# Side-chain substitutions in a minibinder against RuvC

The target was the bacterial crossover junction endodeoxyribonuclease RuvC.

Target sequence: MTIILGIDPGSRVTGYGLIKESDRKIAYIDSGCIRTSNDTELSHKLLQIYDGICELMDHYSPTEVAIEQIFMHNNPNSALKLGHARGVAMVAAASHRAKIFEYSAREIKQSVVGYGAAEKDQVSHMVVELLQLNRAPQKDAADALAIAICHSHMRNGLSKLIGSRGTKRRRMRL

Starting binder sequence: GLREEGRRLLEEAERLLRYHMAHGVKVSAQDLDDARSANFILHLVVDEDDPELLRAAMREVREFIREGREIARRQ

Here is the predicted structure of the unmutated complex.
Amino acid sequence: MTIILGIDPGSRVTGYGLIKESDRKIAYIDSGCIRTSNDTELSHKLLQIYDGICELMDHYSPTEVAIEQIFMHNNPNSALKLGHARGVAMVAAASHRAKIFEYSAREIKQSVVGYGAAEKDQVSHMVVELLQLNRAPQKDAADALAIAICHSHMRNGLSKLIGSRGTKRRRMRL
Amino acid sequence: GLREEGRRLLEEAERLLRYHMAHGVKVSAQDLDDARSANFILHLVVDEDDPELLRAAMREVREFIREGREIARRQ
Repeated sequence: MTIILGIDPGSRVTGYGLIKESDRKIAYIDSGCIRTSNDTELSHKLLQIYDGICELMDHYSPTEVAIEQIFMHNNPNSALKLGHARGVAMVAAASHRAKIFEYSAREIKQSVVGYGAAEKDQVSHMVVELLQLNRAPQKDAADALAIAICHSHMRNGLSKLIGSRGTKRRRMRL
Repeated sequence: GLREEGRRLLEEAERLLRYHMAHGVKVSAQDLDDARSANFILHLVVDEDDPELLRAAMREVREFIREGREIARRQ
């Protein structure tokens, strides 16, 4: 059994999603948003993100944390703010000795929907279906759950391939 | 060679997944999730320098394609 925390970093709104993975099946635990104060300095906004993630780490004790990679676009100020929020999230996870994994937006869409050019509403739809939710979570929370699901698919898929190869060193050489 | 064949399988599986998602009532959610997971792993390993792992990932995706064509033929 593994608890996975997905994080969708943002300087104003950071999404989080928690899932449990057991016997190659996933289950919803929790999701939501860490919202920063509008009228505070950047350093205080980053501390709010750090503290919020630490609370999740303390409460749920996830051992694996999945975070979306930064996609560079033409607005460097937006990229820097996203980089700050992402860095703080990584530090919070590392300070609790969690393993950190990173996925591109394309990989997340590929994993959750089945192709990298998927639309955002298709991602949200698959999150609801795969986790058997009664209603769609808030947009950033849904994105964070998608990141966690993507990580679960990577873990299970690689484990299945490696396991089906067996203890190859002994069998193959004999 | 093998990487080019793997990329062709990725594209074929993506087309089949789009078809089944558009007609989702015909295929179970678990079968679609298994197919998405298999194709995701192929996507991750297609450019890796590990031919044995690539062949294993391709085999899983080929099974999805074969099963999906069988279901479509019954339509």

All structures and binding outcomes here were predicted by computation, not measured.

## Trial 1: Glu52 to Gln

Glu52, in the binder's third helix, formed a salt bridge with target Arg165. In silico, the Gln variant's affinity was on par with the starting design, which remained the current lead. Gln only grazed the arginine, suggesting that the charge pair contributed little.

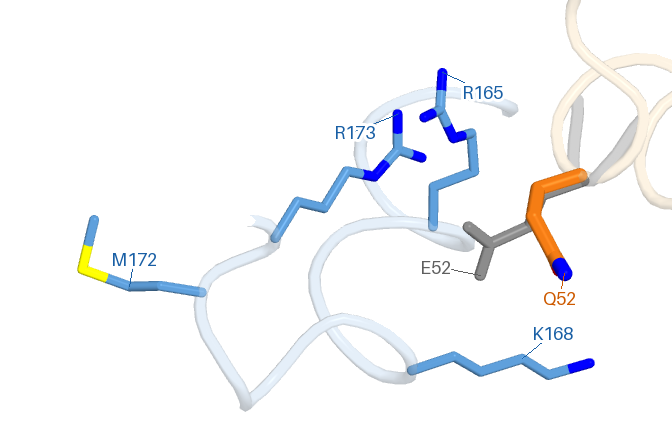
Glu52 to Gln near target Arg165 and Lys168, with the old side chain gray, the new one orange and target residues blue. Throughout, dashed lines are the polar contacts of just the one model drawn; only those that persist from model to model count as bonds in the text.

## Trial 2: Asp50 to Ser

Asp50 lay in a binder loop, without lasting target contact. Grafting Ser onto the current lead loosened its predicted grip. The variant could not be placed reliably, and the contacts do not explain the loss.

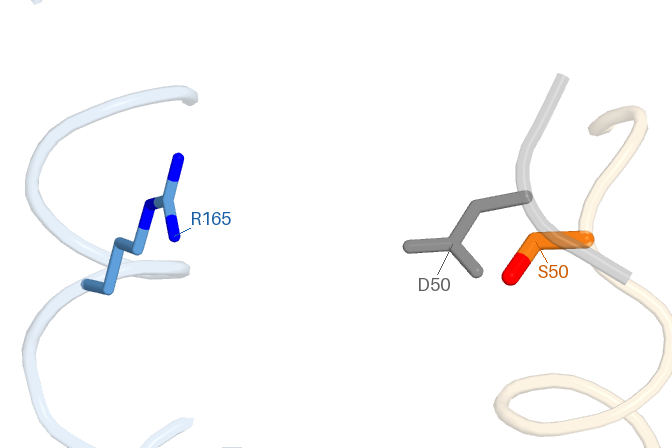
Asp50 to Ser, with target Arg165.

## Trial 3: Ala29 to Gly, Phe40 to Asn and Leu44 to Phe

In the binder's second helix, Phe40 rested against target Glu107, Ser111, Cys150, His153 and Met154. Binder Leu44 brushed that patch, while Ala29 had no steady partner. Together, the mutations amounted to a loss for predicted binding. No dependable arrangement emerged. Removing the well-surrounded ring was a plausible cause, though it was not tested alone.

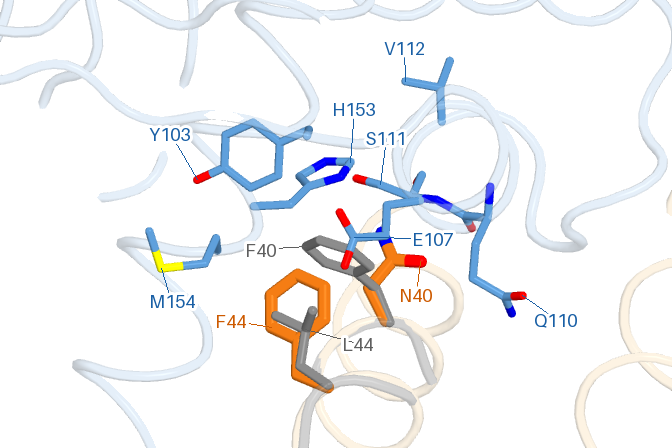
Phe40 to Asn and Leu44 to Phe, overlaid on the earlier pose beside target Glu107, His153 and Met154.

## Trial 4: Arg36 to Glu, Phe40 to Tyr and Glu60 to His

Binder Arg36, a turn from Phe40 and its patch, hydrogen-bonded to the target's Val112 backbone and touched its Val113, Gly114 and Met126. Binder Glu60 formed a salt bridge with target Lys160. Once the mutations were introduced, the modelled interaction weakened. The pose became uncertain; the charge reversal, added hydroxyl or loss of charge pairing could each have contributed.

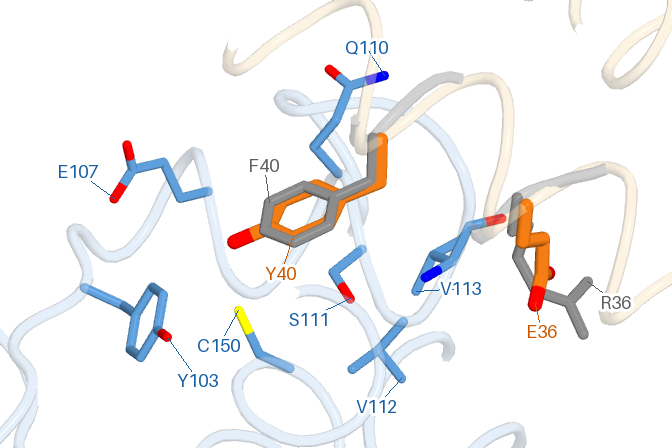
Phe40 to Tyr and Arg36 to Glu, overlaid on the earlier pose near target Ser111, Val112 and Cys150.

## Trial 5: Arg18 to Phe, Ala29 to Gly and Ile41 to Tyr

Binder Arg18 leaned on target Tyr115, and binder Ile41 on target Met154, Gly157, Leu158 and Leu161; binder Ala29 was unengaged. The variant's computed affinity declined relative to the current lead. It had no well-defined placement. Tyr may have been too bulky for that nonpolar patch, but its effect was not isolated.

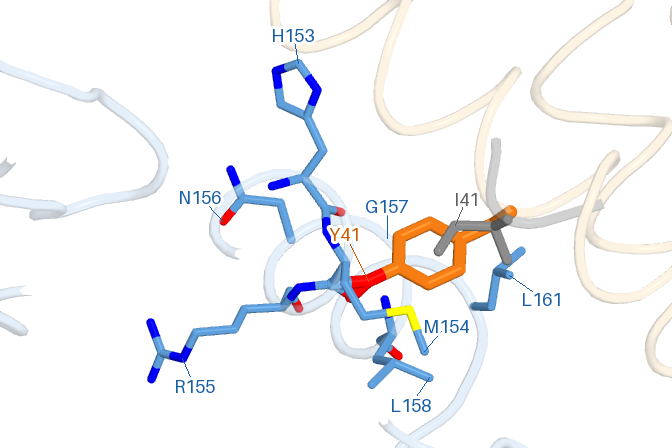
Ile41 to Tyr among target Met154, Gly157, Leu158 and Leu161.

## Trial 6: Arg36 to Phe

This mutation removed the binder arginine's hydrogen bond to the target's Val112 backbone. Placing Phe there improved the predicted grip, and the variant became the current lead. The ring covered target Val112, Val113, Gly114 and Met126, a largely nonpolar surface that probably suited it.

Elsewhere, binder Ala29, Gln30 and Asp33 gained contacts with target Gln132, Arg24 and Ile26, respectively. Binder Glu14 lost its hydrogen bond to target Gln110, and binder Leu17 left target Gly114.

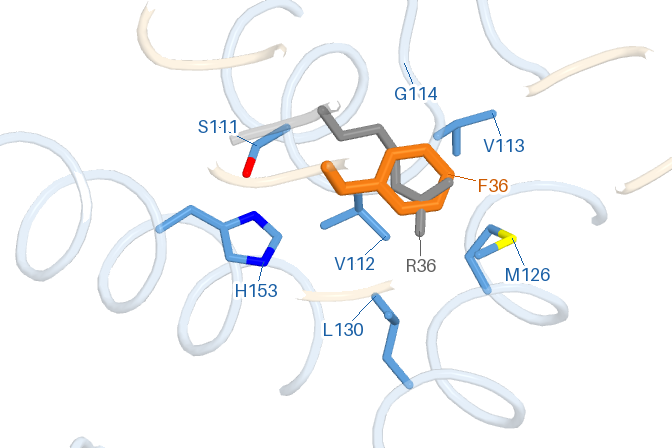
Arg36 to Phe, with target Val112, Val113, Gly114 and Met126.

## Trial 7: Glu14 to His and Gln30 to Glu

Glu14, in the binder's first helix, touched target Tyr115. Binder Gln30 hydrogen-bonded to the target's Arg24 backbone and lay against its Lys25. The pair represented a large loss for predicted binding. No reliable complex formed in the model. Charged Glu cannot donate a hydrogen bond as Gln can, although His14 may equally have been responsible.

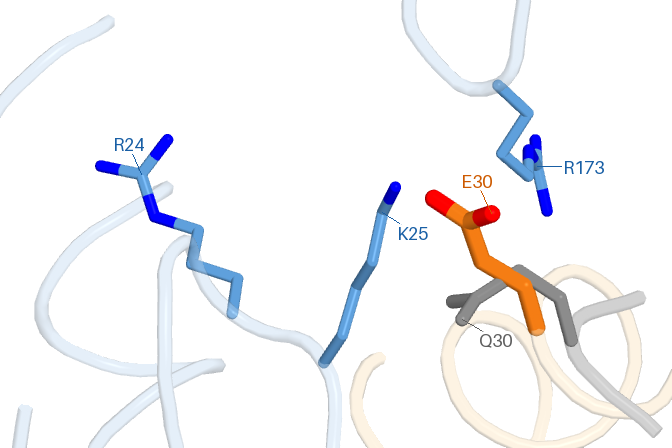
Gln30 to Glu near target Arg24 and Lys25.

## Trial 8: Ala57 to Ile

Ala57, in the binder's third helix, scarcely reached target Leu161. With Ile in place, the predicted interaction weakened. Binder Ile57 and Glu60 now met that leucine while binder Leu53 lost it, so the added bulk may have displaced a better contact.

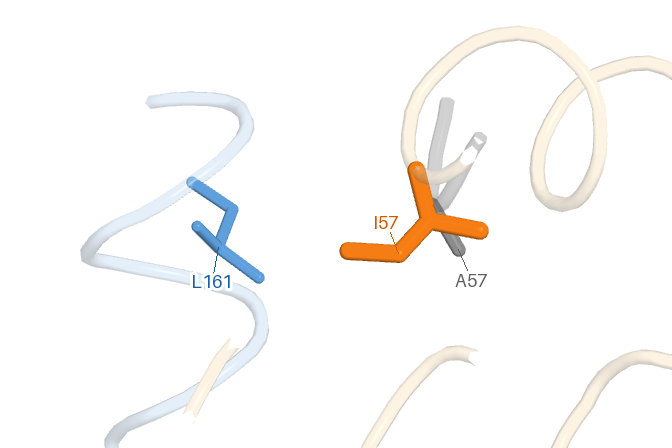
Ala57 to Ile beside target Leu161.

## Trial 9: Asp33 to Met

Asp33, in the binder's second helix, touched target Ile26 and hydrogen-bonded to target His153. In silico, the Met variant's affinity fell far below that of the current lead. Its position on the target was unresolved, perhaps because the histidine had lost a polar partner.

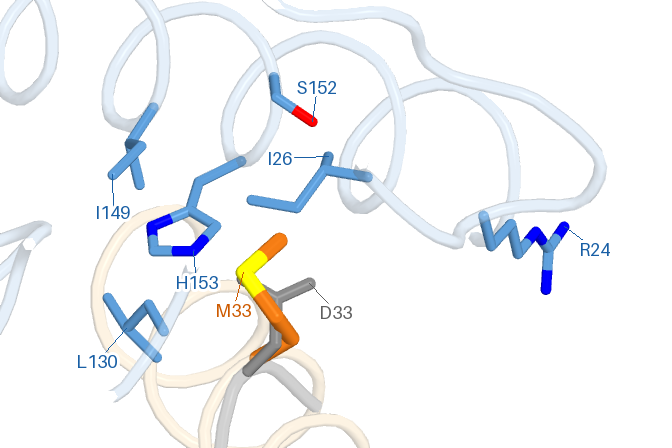
Asp33 to Met, with target Ile26, Leu130 and His153.

## Trial 10: His43 to Tyr

His43, further along the same binder helix, lay against target Gln110. Grafting Tyr onto the current lead greatly improved its predicted grip, and the mutation was kept. Tyr retained the same partner, possibly covering it better with its larger ring. Binder Phe36 also reached target Leu130, and binder Ser37 hydrogen-bonded to the target's Gly157 backbone.

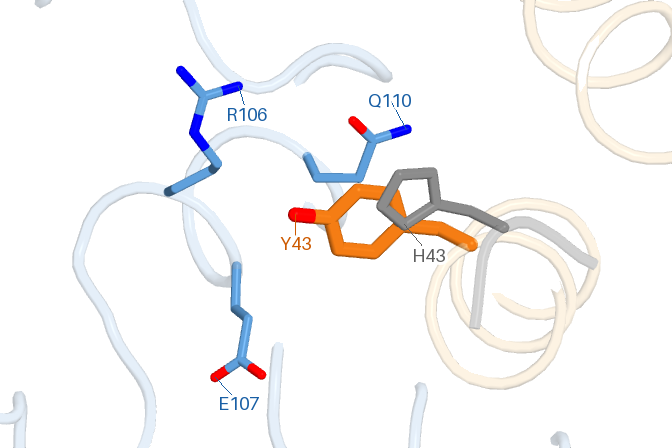
His43 to Tyr beside target Arg106, Glu107 and Gln110.

## Trial 11: Leu44 to Glu and Ala57 to Glu

Binder Leu44 skimmed target Glu107 and Met154, as binder Ala57 did target Leu161. The double mutation was a heavy loss for modelled binding. The variant lacked a trustworthy pose. Carboxylates near nonpolar residues and an acidic one were probably unfavorable, though their separate costs were unknown.

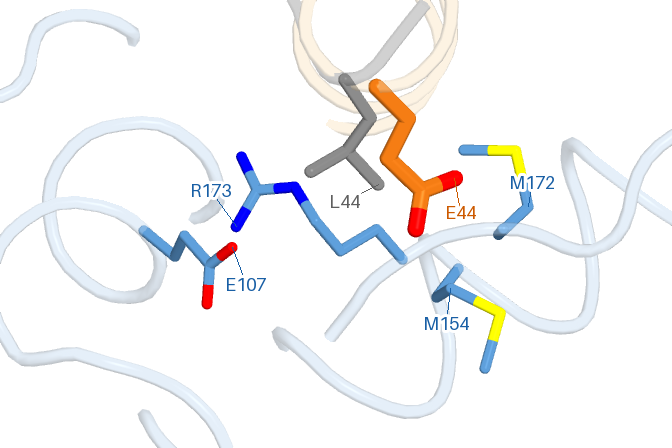
Leu44 to Glu, overlaid on the earlier pose near target Glu107 and Met154.

## Trial 12: Tyr43 to Arg

The binder's Tyr43 ring rested on target Gln110. Once Arg was introduced, the predicted interaction weakened sharply. Arg still touched the glutamine, but binder Ser37 lost its bond to the target's Gly157 backbone. A flexible, charged chain was apparently a poor substitute for the ring.

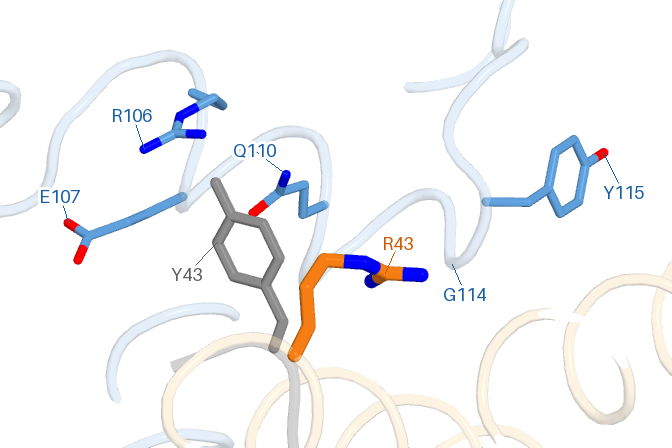
Tyr43 to Arg, with target Arg106, Glu107 and Gln110.

## Trial 13: Ile41 to Met

Binder Ile41 sat against target Met154, Gly157 and Leu161. The Met variant's computed affinity roughly matched that of the current lead, so Ile stayed. Met additionally reached target Leu158, and binder Ala57 met target Leu161, but binder Ser37 lost its bond to target Gly157. These changes may have cancelled out.

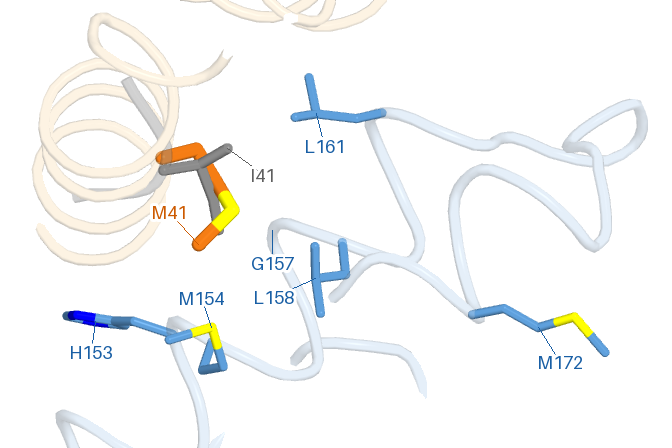
Ile41 to Met among target Met154, Gly157, Leu158 and Leu161.

## Trial 14: Asp33 to Arg and Phe36 to Arg

Binder Asp33 hydrogen-bonded to target His153 and touched target Ile26 and Leu130; binder Phe36 covered target Val113, Met126 and Leu130. Installing both arginines tightened the predicted grip greatly, and both were carried forward.

Binder Arg33 formed a salt bridge with target Glu21, hydrogen-bonded to the target's Ser152 and Arg24 backbone, and lay along its Ile26, His153 and Asn156. Binder Arg36 bonded to the target's Val113 backbone and touched its Ser111, Met126 and His153. Binder Ser37 and Asn39 also gained hydrogen bonds. This polar network probably helped; since Phe had earlier outperformed Arg36, the preference there may have depended on neighboring residues.

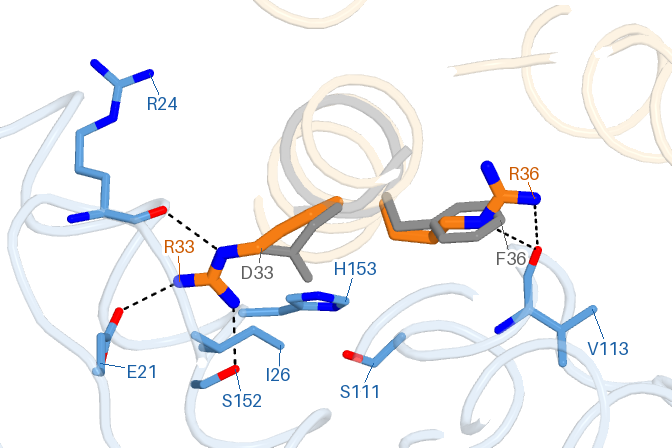
Asp33 to Arg and Phe36 to Arg, with target Glu21, Arg24, Val113 and His153.

## Trial 15: Arg36 to Ile

Binder Arg36 spanned target Ser111, Met126 and His153 while bonding to the target's Val113 backbone. Ile proved a large loss for predicted binding. It reached only target Ser111 and Val112, while binder Ser37 lost its bonds to the target backbone and binder Phe40 left target Tyr103. The short, branched side chain probably lacked the reach of Arg or Phe.

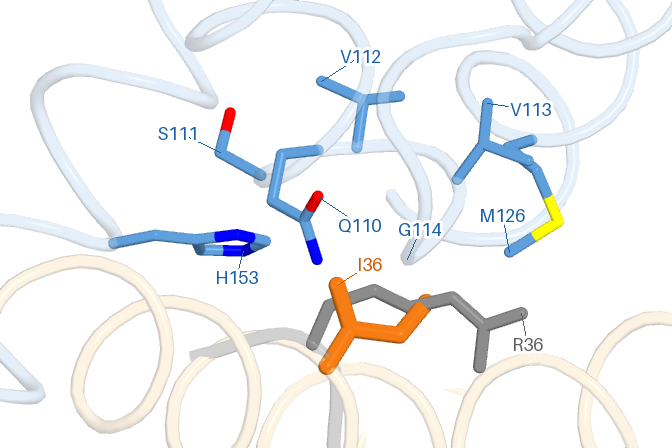
Arg36 to Ile near target Ser111, Val112, Val113 and Met126.

## Trial 16: Leu17 to Ala, Arg33 to Ser and Phe64 to Thr

Binder Leu17 touched target Gly114, binder Arg33 held its network around target Glu21, and binder Phe64 had no lasting target contact. Once these mutations were introduced, the modelled interaction strengthened, and the variant became the current lead.

Binder Ala17 met target Tyr115, binder Ser33 hydrogen-bonded to target His153, and binder Thr64 remained unengaged. Binder Arg36 added a bond to the target's Val112 backbone while leaving its Ser111 and Met126. The salt bridge thus seemed dispensable here, but no single mutation could be credited.

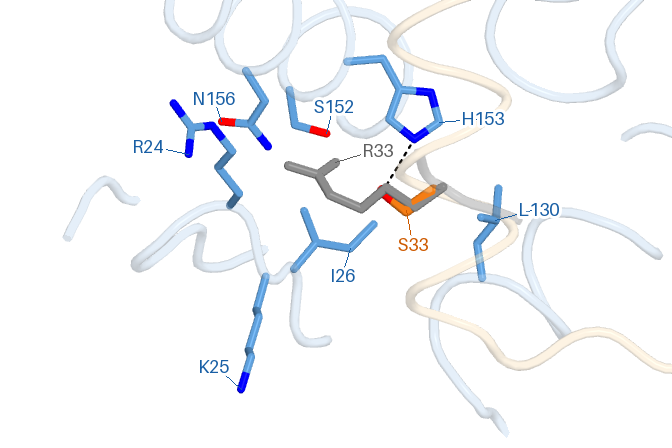
Arg33 to Ser, with target Arg24, Ile26, Ser152 and His153.

## Trial 17: Glu14 to Pro

Binder Glu14 hydrogen-bonded to target Gln110 and touched target Tyr115. In silico, the Pro variant's affinity declined relative to the current lead. Pro merely brushed target Gly114; binder Ala17 and Arg18 lost target Tyr115, and binder Met21 lost target Gln122. Proline probably distorted the first helix, a cost that a new bond from binder Asn39 to target Gln110 did not offset.

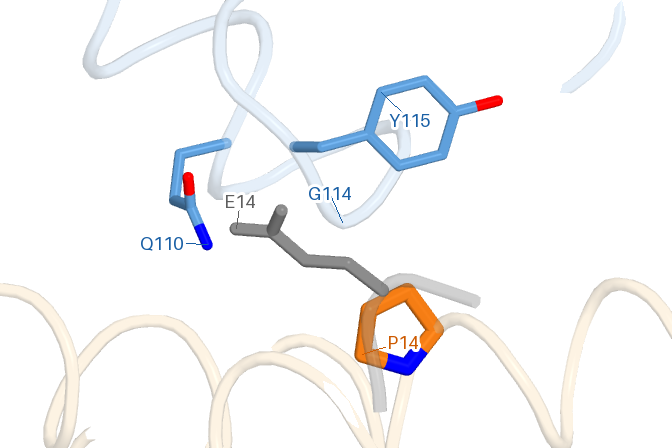
Glu14 to Pro near target Gln110, Gly114 and Tyr115.

## The final design and what RuvC wants from a binder

The best design came from trial 16, with predicted binding far better than the start and a confidently modelled interface. It carried Leu17 to Ala, Asp33 to Ser, His43 to Tyr and Phe64 to Thr, position 36 having returned to Arg.

Final binder sequence: GLREEGRRLLEEAERLARYHMAHGVKVSAQDLSDARSANFILYLVVDEDDPELLRAAMREVRETIREGREIARRQ

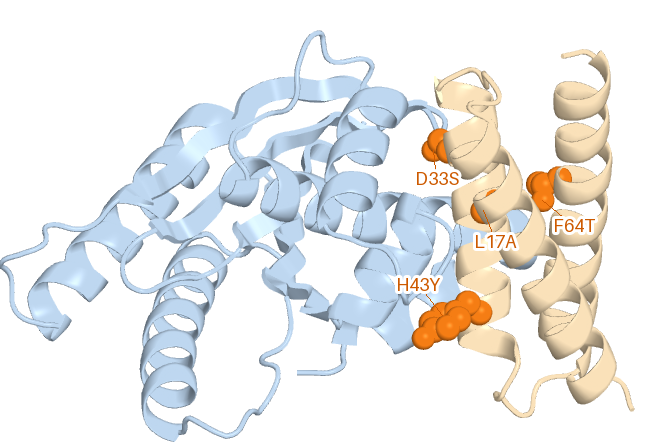
The final complex, with the target pale blue, the binder pale orange and side chains that differ from the start as orange spheres.

The predictions favor an interface carried by the binder's second helix. Tyr43 against target Gln110 had the clearest support from single mutations. Binder position 36 favored a far-reaching side chain, Arg or Phe, near target Val113. Position 33 accommodated polar Asp, Arg or Ser beside target His153. Binder Phe40 occupied the patch around target Ser111, Cys150 and Met154, though it was never changed alone, and nonpolar Ile or Met suited position 41.

On the flanks, the favored design kept its first helix against target Tyr115, its Gln30 bonded to the target's Arg24 backbone, and its third helix against target Leu161. The predictions argue against binder Pro14, Met33, Ile36, Arg43, Ser50 and Ile57, and against paired acids at 44 and 57.